Engineer: The target is the Immunity protein 63 domain-containing protein from Paenibacillus.

Target sequence: MSSMYTESQLIEQIIALLQQTDIYQDDHHRMVASAFSHTWRGDLEPHIKVEPETYRIQLYERGILSVDRPTTHAEDVIYYVLEEIIFATVHIGLLRKYEVNNRDRHLQYTDAVMAEINQGVNQAFHQIGGIYEEWHLAGRRSQLHNL

Starting minibinder: MERLLEKFKSPEGREEVKQALSFAFARHGNSPAFRKAVKEALKELRGLKEEFLKLLAEAAKNYRDPEGRAYILRAVLSEELSPEEIEELLRRAR

Folding the sequences together gives this model.
């Protein structure tokens, strides 16, 4: 049967993948669930709608829908949520490491800091492996607007 | 806030722009917001176009993957630069 996975099934699959990484944390359950929220929409964060015959990957900018891409492949949904969560987790970890908050004390995105971000993100995707590592290294996230 | 042209007057301001581009490139890639930001920067920096493109190429080197880097640069610059100019920029961002 080629029916869509439910939100709960997708969340469970994403968490199982995150659990393979050394960056996994309890807060990931909240972060992943938020990507499927019916009442909350983070600005420029992936927001997923599960419909009877498709998934929709959506981005809002200041309340305006800027990306709205259908897909029948659960792997697209999983990938875009993983990429967001992994990047956010690594990035927040660096804010803590450098004792900054990006509100009144800002992280400086030097070549060295960018290399730290890249290393952390690449390591997490390497620990997951498979198509998600392959897609990450191919830069597939950058192609969301052309799916 | 300080205008982009004002930032280009000093090495410190140019480094700040490079850092902003590095993060934007890595976080946003080929998003409509990033494409618009690059387009507006090129308009504001008309007399400093080459210097801005140099910083963009340096920032792009901080992107994780060469194929994604090339895709993003082509996508965001296709309406602003000739194919030849884009290929030269890709060589710099290698």
């Amino acid at each position: 049967m080629s029916s869509m996975y439910t939100e709960s099934q997708l969340i469970e699959q994403i968490i199982a993948l995150l659990q393979q990484t050394d960056i996994y944390q309890d807060d990931h359950h909240r972060m992943v669930a938020s990507a499927f929220s019916h009442t909350w929409r983070g600005d420029l964060e992936p927001h997923i709608k599960v419909e009877p015959e498709t998934y929709r990957i959506q981005l809002y900018e200041r309340g305006i829908l800027s990306v709205d891409r259908p897909t029948t492949h659960a792997e697209d949904v999983i990938y875009y949520v993983l990429e967001e969560i992994i990047f956010a987790t690594v990035h927040i970890g660096l804010l803590r490491k450098y004792e900054v908050n990006n509100r009144d004390r800002h992280l400086q995105y030097t070549d060295a800091v960018m290399a730290e971000i890249n290393q952390g993100v690449n390591q997490a995707f390497h620990q997951i492996g498979g198509i998600y590592e392959e897609w990450h290294l191919a830069g597939r996230r950058s192609q969301l607007h052309n799916l | 806030m300080e205008r982009l042209l004002e930032k280009f007057k000093s090495p410190e301001g140019r480094e700040e722009v490079k850092q902003a581009l590095s993060f934007a490139f890595a976080r946003h890639g080929n998003s409509p917001a990033f494409r618009k930001a690059v387009k507006e920067a090129l308009k504001e920096l008309r007399g400093l176009k080459e210097e801005f493109l140099k910083l963009l190429a340096e920032a792009a080197k901080n992107y994780r993957d060469p194929e994604g880097r090339a895709y993003i640069l082509r996508a965001v610059l296709s309406e602003e630069l000739s194919p030849e100019e884009i290929e030269e920029l890709l060589r710099r961002a290698r």

Analyst: Every structure here, and every gain, loss or tie in binding, is computed rather than measured.

Engineer: What's the effect of the binder substitutions S22->D + R64->K on binding?

Analyst: Strongly negative, by prediction. In the starting binder, S22 on helix 2 rests against target M114, while loop residue R64 forms a salt bridge with target E83. The variant cannot be placed reliably, so its contacts offer no explanation.

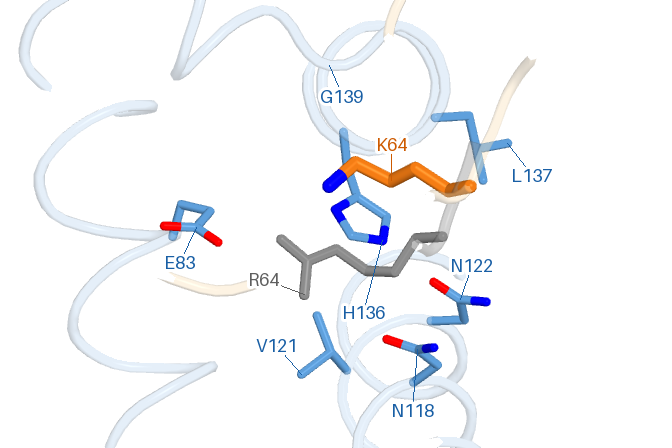
R64->K near target E83, N118 and H136, with the old side chain gray, the new one orange and target residues blue. Dashes in these pictures mark polar contacts in a single prediction; only those that persist from model to model count as bonds in the text.

Engineer: Would Q19->M + G68->F bind better or worse than the running best?

Analyst: Far worse, as modelled. Methionine keeps Q19's packing against target Q108, Y109 and T110 but lacks the amide that hydrogen-bonds to Y109's backbone. F68 adds bulk on helix 5, against target G139 and S142. Either change could be responsible.

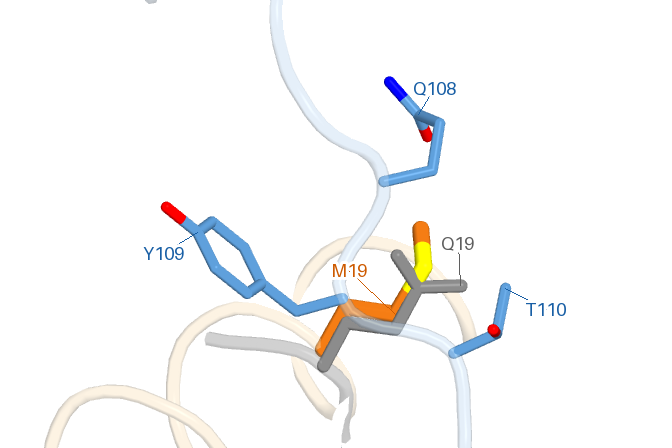
Q19->M beside target Q108, Y109 and T110.

Engineer: Is my colleague right that H28->Y + D65->S binds more poorly?

Analyst: No, it is predicted to bind more strongly and becomes the running best. On helix 2, Y28 settles against target L44, which histidine only grazed. In the loop, S65 gains a hydrogen bond to target L137's backbone, plausibly because its hydroxyl can donate one where aspartate cannot. The binder also shifts, with its N30 bonding to target E83 and its R27 losing a salt bridge to target E84. Neither substitution can take sole credit.

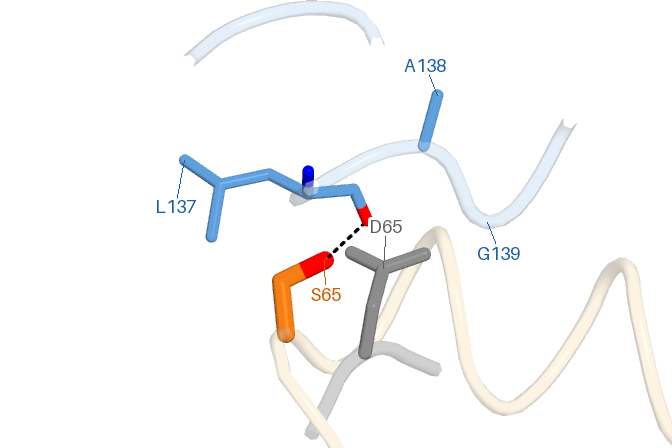
D65->S beside target L137, A138 and G139.

Engineer: Does Q19->D + R64->A bring about stronger binding?

Analyst: No, predicted binding weakens. D19 loses the hydrogen bond to target Y109's backbone. In the running best, R64 ties together target Y79, E83, N122 and H136 through polar bonds, whereas alanine merely rests against target N118. Both losses may matter.

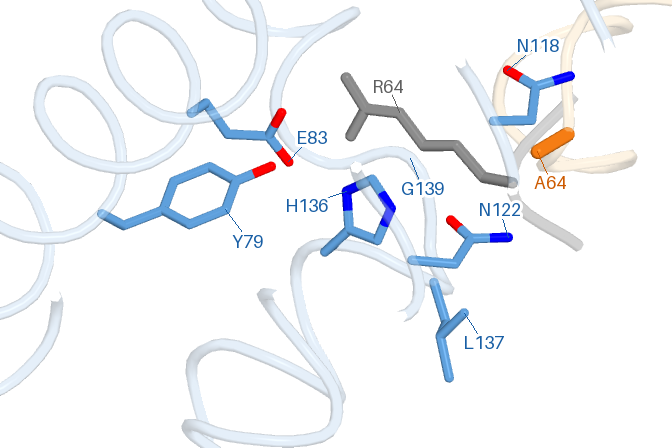
R64->A among target Y79, E83, N118, N122 and H136.

Engineer: What does A60->G + I72->V do to binding?

Analyst: The predicted effect is positive, so both substitutions are carried forward. Position 60 on helix 4 has no lasting target contact either way, and the smaller V72 on helix 5 draws back from target G139. Binder K61 gains a salt bridge with target D111. Glycine may let its neighbour adjust, but the direct contacts don't explain the gain.

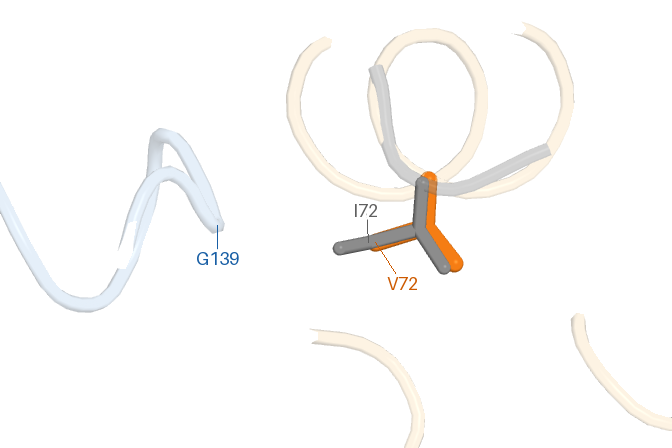
I72->V beside target G139.

Engineer: Would S22->T + R64->V bind better or worse than this running best?

Analyst: Much worse, the prediction says. T22 still rests on target M114, but valine, short and nonpolar, keeps none of R64's contacts. The binder shifts, and its K18 loses a salt bridge with target D111. Losing arginine is the likelier cause, though threonine may contribute.

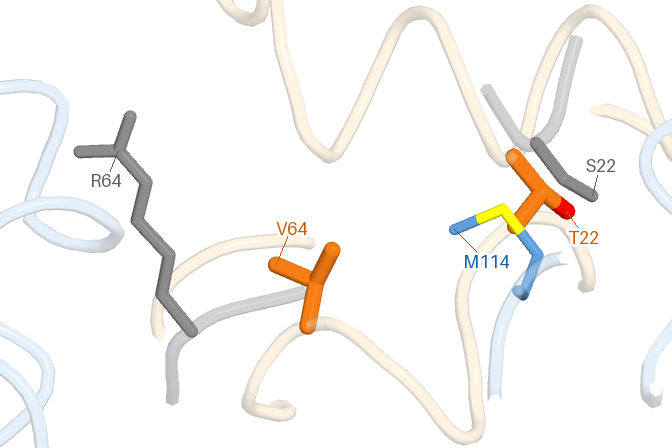
R64->V + S22->T with target M114, the old binder overlaid on the new pose.

Engineer: My colleague thinks A26->L + V72->F binds more poorly. True?

Analyst: Yes, predicted binding drops sharply. On helix 2, L26 extends alanine's contact with target F87 to M114 and I117, while F72 finds no stable partner. The contacts don't account for the drop, but evidently more hydrophobic bulk is no guarantee of improvement.

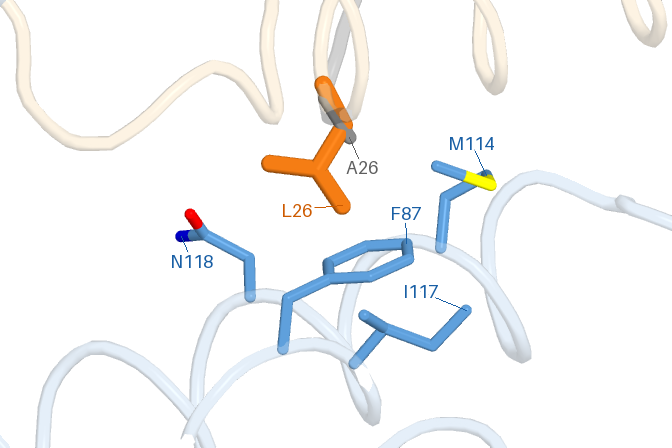
A26->L among target F87, M114, I117 and N118.

Engineer: Does Q19->N + N30->S strengthen binding?

Analyst: No, it is computed to weaken greatly. N19 has glutamine's amide on a shorter arm and apparently cannot reach target Y109's backbone. Loop residue S30 leaves target E83 and R141 to bond with S142's backbone. Binder R64 also loses its hydrogen bonds to target Y79 and H136, so the disturbance spreads.

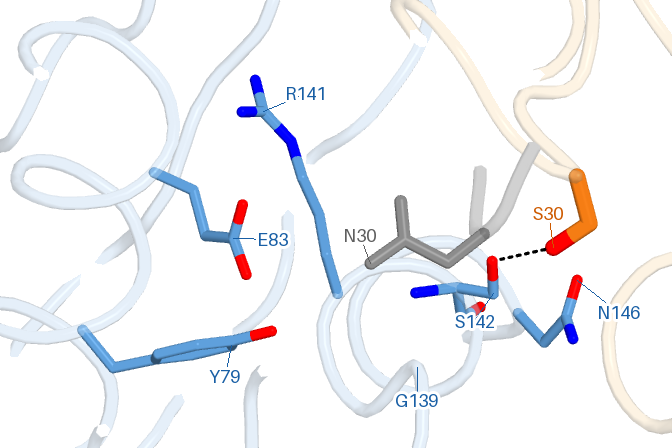
N30->S near target E83, R141 and S142.

Engineer: What's the effect of S22->A + K61->A?

Analyst: Neutral in the prediction, so the running best stays. A22 sits against target M114 as serine did, suggesting the hydroxyl is unnecessary. A61 gives up the salt bridge with target D111 at no evident cost, perhaps because binder K18 also pairs with that aspartate.

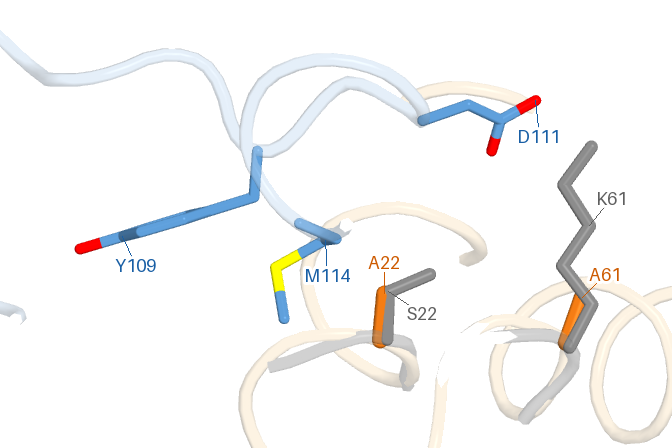
S22->A + K61->A near target Y109, D111 and M114.

Engineer: Is N30->W + R64->L a better or worse binder?

Analyst: Far worse, as modelled. W30 trades the hydrogen bond to target E83 for packing against target L59, R141, S142 and L144. L64 loses arginine's whole network and only brushes target S142, and the binder moves. The new packing seems a poor replacement for those polar bonds.

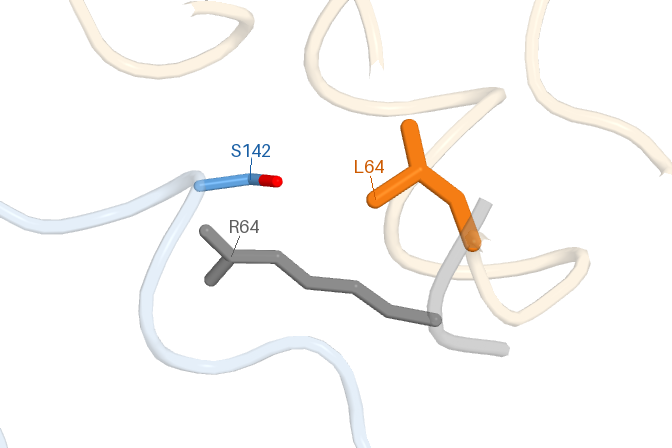
R64->L near target S142, with the old binder overlaid on the new pose.

Engineer: Does K18->L + P32->S bind more poorly, as my colleague believes?

Analyst: No, predicted binding is comparable, and neither substitution is kept. L18 on helix 2 loses the salt bridge to target D111, but binder K61 remains and binder N62 gains a hydrogen bond there, which may compensate. On helix 3, serine skims target V67 just as proline did.

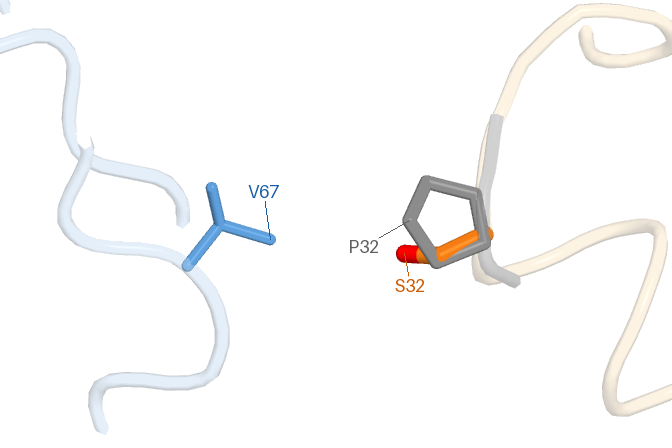
P32->S beside target V67.

Engineer: Does R27->K + Y71->L yield stronger binding?

Analyst: No, binding is expected to weaken. K27 on helix 2 lies against target F87 as arginine did. On helix 5, L71 moves from target G139 and R140 to S142 and Q143, and binder G68 loses its backbone hydrogen bond with target L137. The aromatic ring may help seat this helix, though the trial doesn't isolate it.

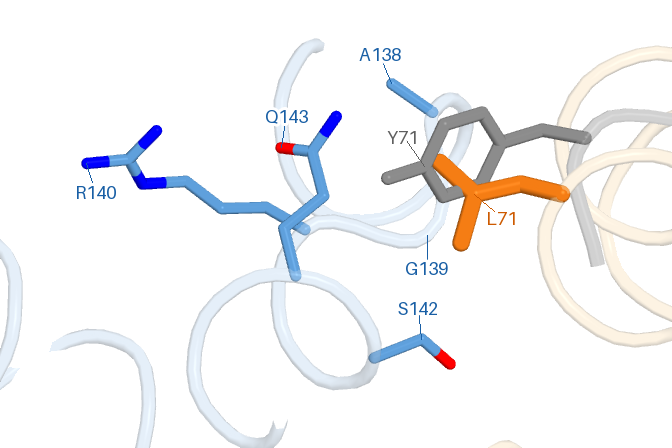
Y71->L near target G139, R140, S142 and Q143.

Engineer: How does Y28->L + G60->A affect binding?

Analyst: Neutral, by prediction, leaving the running best unchanged. L28 has only slight contact with target L44, and A60 stays clear of the target. Binder N30 also lets go of target E83 and R141. So neither tyrosine nor glycine looks essential, although each arrived in an improved design.

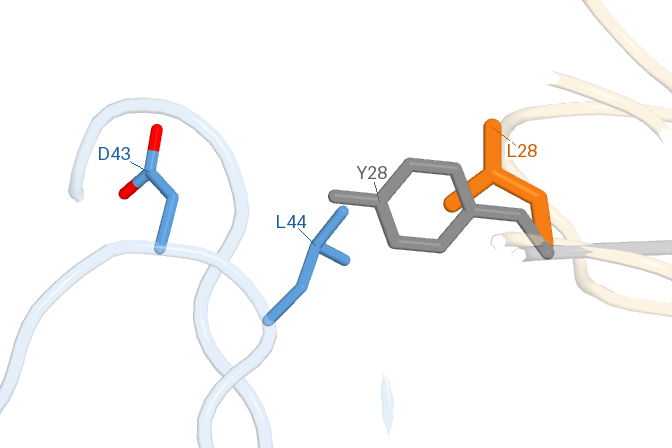
Y28->L beside target D43 and L44.

Engineer: Would S22->K + Y63->N bind better or worse?

Analyst: Far worse in the prediction, with no dependable placement on the target. Loop residue Y63 had only light contact with target N118 and G139. A long, charged lysine may not fit against target M114, where serine and alanine do, but losing the tyrosine could also be responsible.

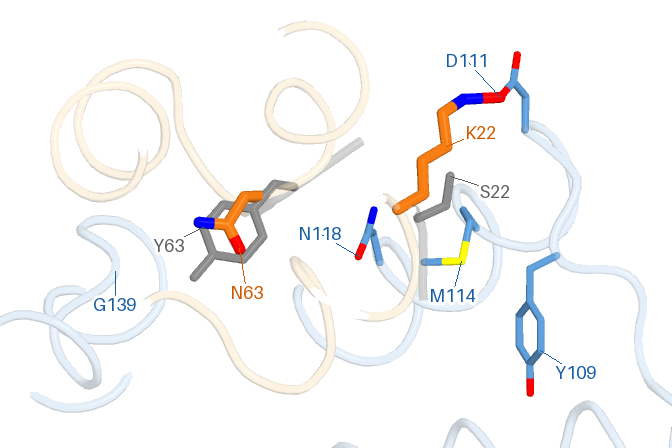
S22->K + Y63->N near target D111, M114, N118 and G139.

Engineer: My colleague expects Q19->G + Y63->N to bind more poorly. Is that so?

Analyst: Yes, by a wide predicted margin. Glycine loses the hydrogen bond and most of the packing with target Y109, and may destabilize helix 2. N63 just grazes target S142, and the binder shifts. Both variants carrying N63 fare badly, so tyrosine may support the loop, but each has another suspect substitution.

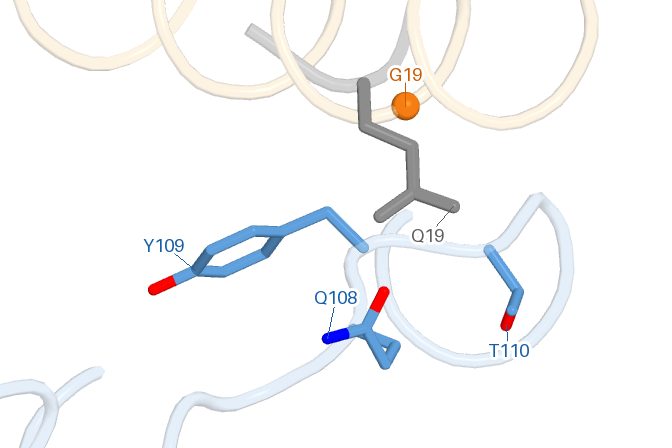
Q19->G beside target Q108, Y109 and T110.

Engineer: Does R64->K + S65->N bring about stronger binding?

Analyst: No, computed binding falls steeply. Lysine keeps the positive charge and the bond to target H136's backbone but loses target Y79, E83 and N122. N65 still touches target L137 without serine's hydrogen bond. Charge alone seems insufficient at position 64, where arginine's broad guanidinium group can serve several partners at once.

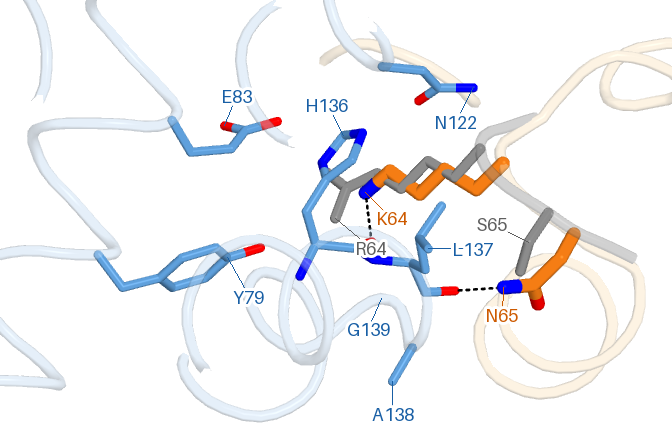
R64->K + S65->N among target Y79, E83, N122, H136 and L137.

Engineer: What's the effect of Y28->R + N30->D?

Analyst: Neutral, as predicted. R28 stays against target L44 and adds a salt bridge with target E61, but approaches the like charge of target R62. D30 leaves the acidic target E83 and hydrogen-bonds to S142. These gains and losses may cancel, and the running best stands.

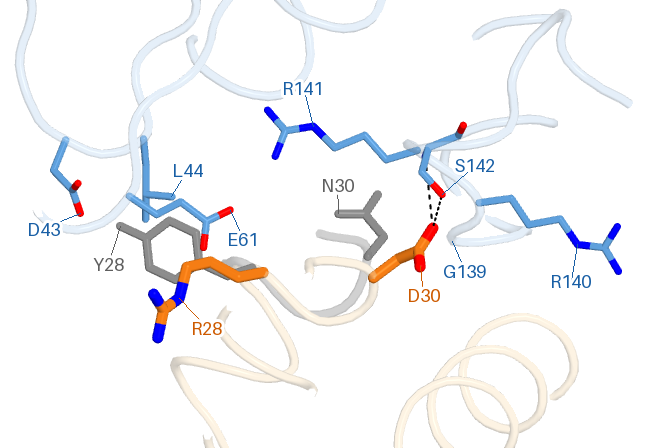
N30->D + Y28->R near target L44, E61, R141 and S142.

Engineer: Which design is best overall?

Analyst: The one carrying H28->Y + A60->G + D65->S + I72->V. It is predicted to bind far better than the start, with a confidently modelled interface.

Final sequence: MERLLEKFKSPEGREEVKQALSFAFARYGNSPAFRKAVKEALKELRGLKEEFLKLLAEAGKNYRSPEGRAYVLRAVLSEELSPEEIEELLRRAR

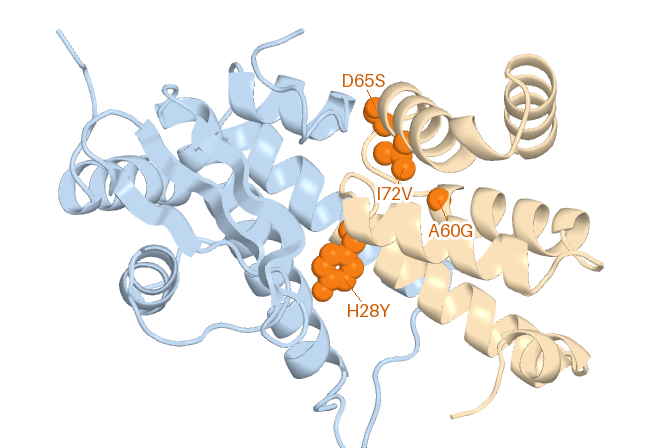
The final complex, with the target pale blue, the binder pale orange and side chains that differ from the start as orange spheres.

Engineer: What does this target want from a binder?

Analyst: The predictions favor arginine at binder position 64, engaging target Y79, E83, N122 and H136, and glutamine at 19, reaching target Y109's backbone. Every variant replacing either does worse, although each also carries a second substitution.

They also favor a small serine or alanine at 22 against target M114, serine at 65 bonding to target L137's backbone, and tyrosine at 71 against target G139 and R140. Binder F23 lies against target F87, H91 and Y109, but is never varied.

Binder positions 28, 32 and 60 look tolerant, as does aspartate at 30. Either K18 or K61 can go, though losing both partners of target D111 is untested.

The predictions argue against larger or charged side chains at 22 and, less conclusively, against added bulk at 26, 30, 68 and 72 or replacing Y63. New hydrophobic contacts do not make up for lost polar anchors in any of these trials.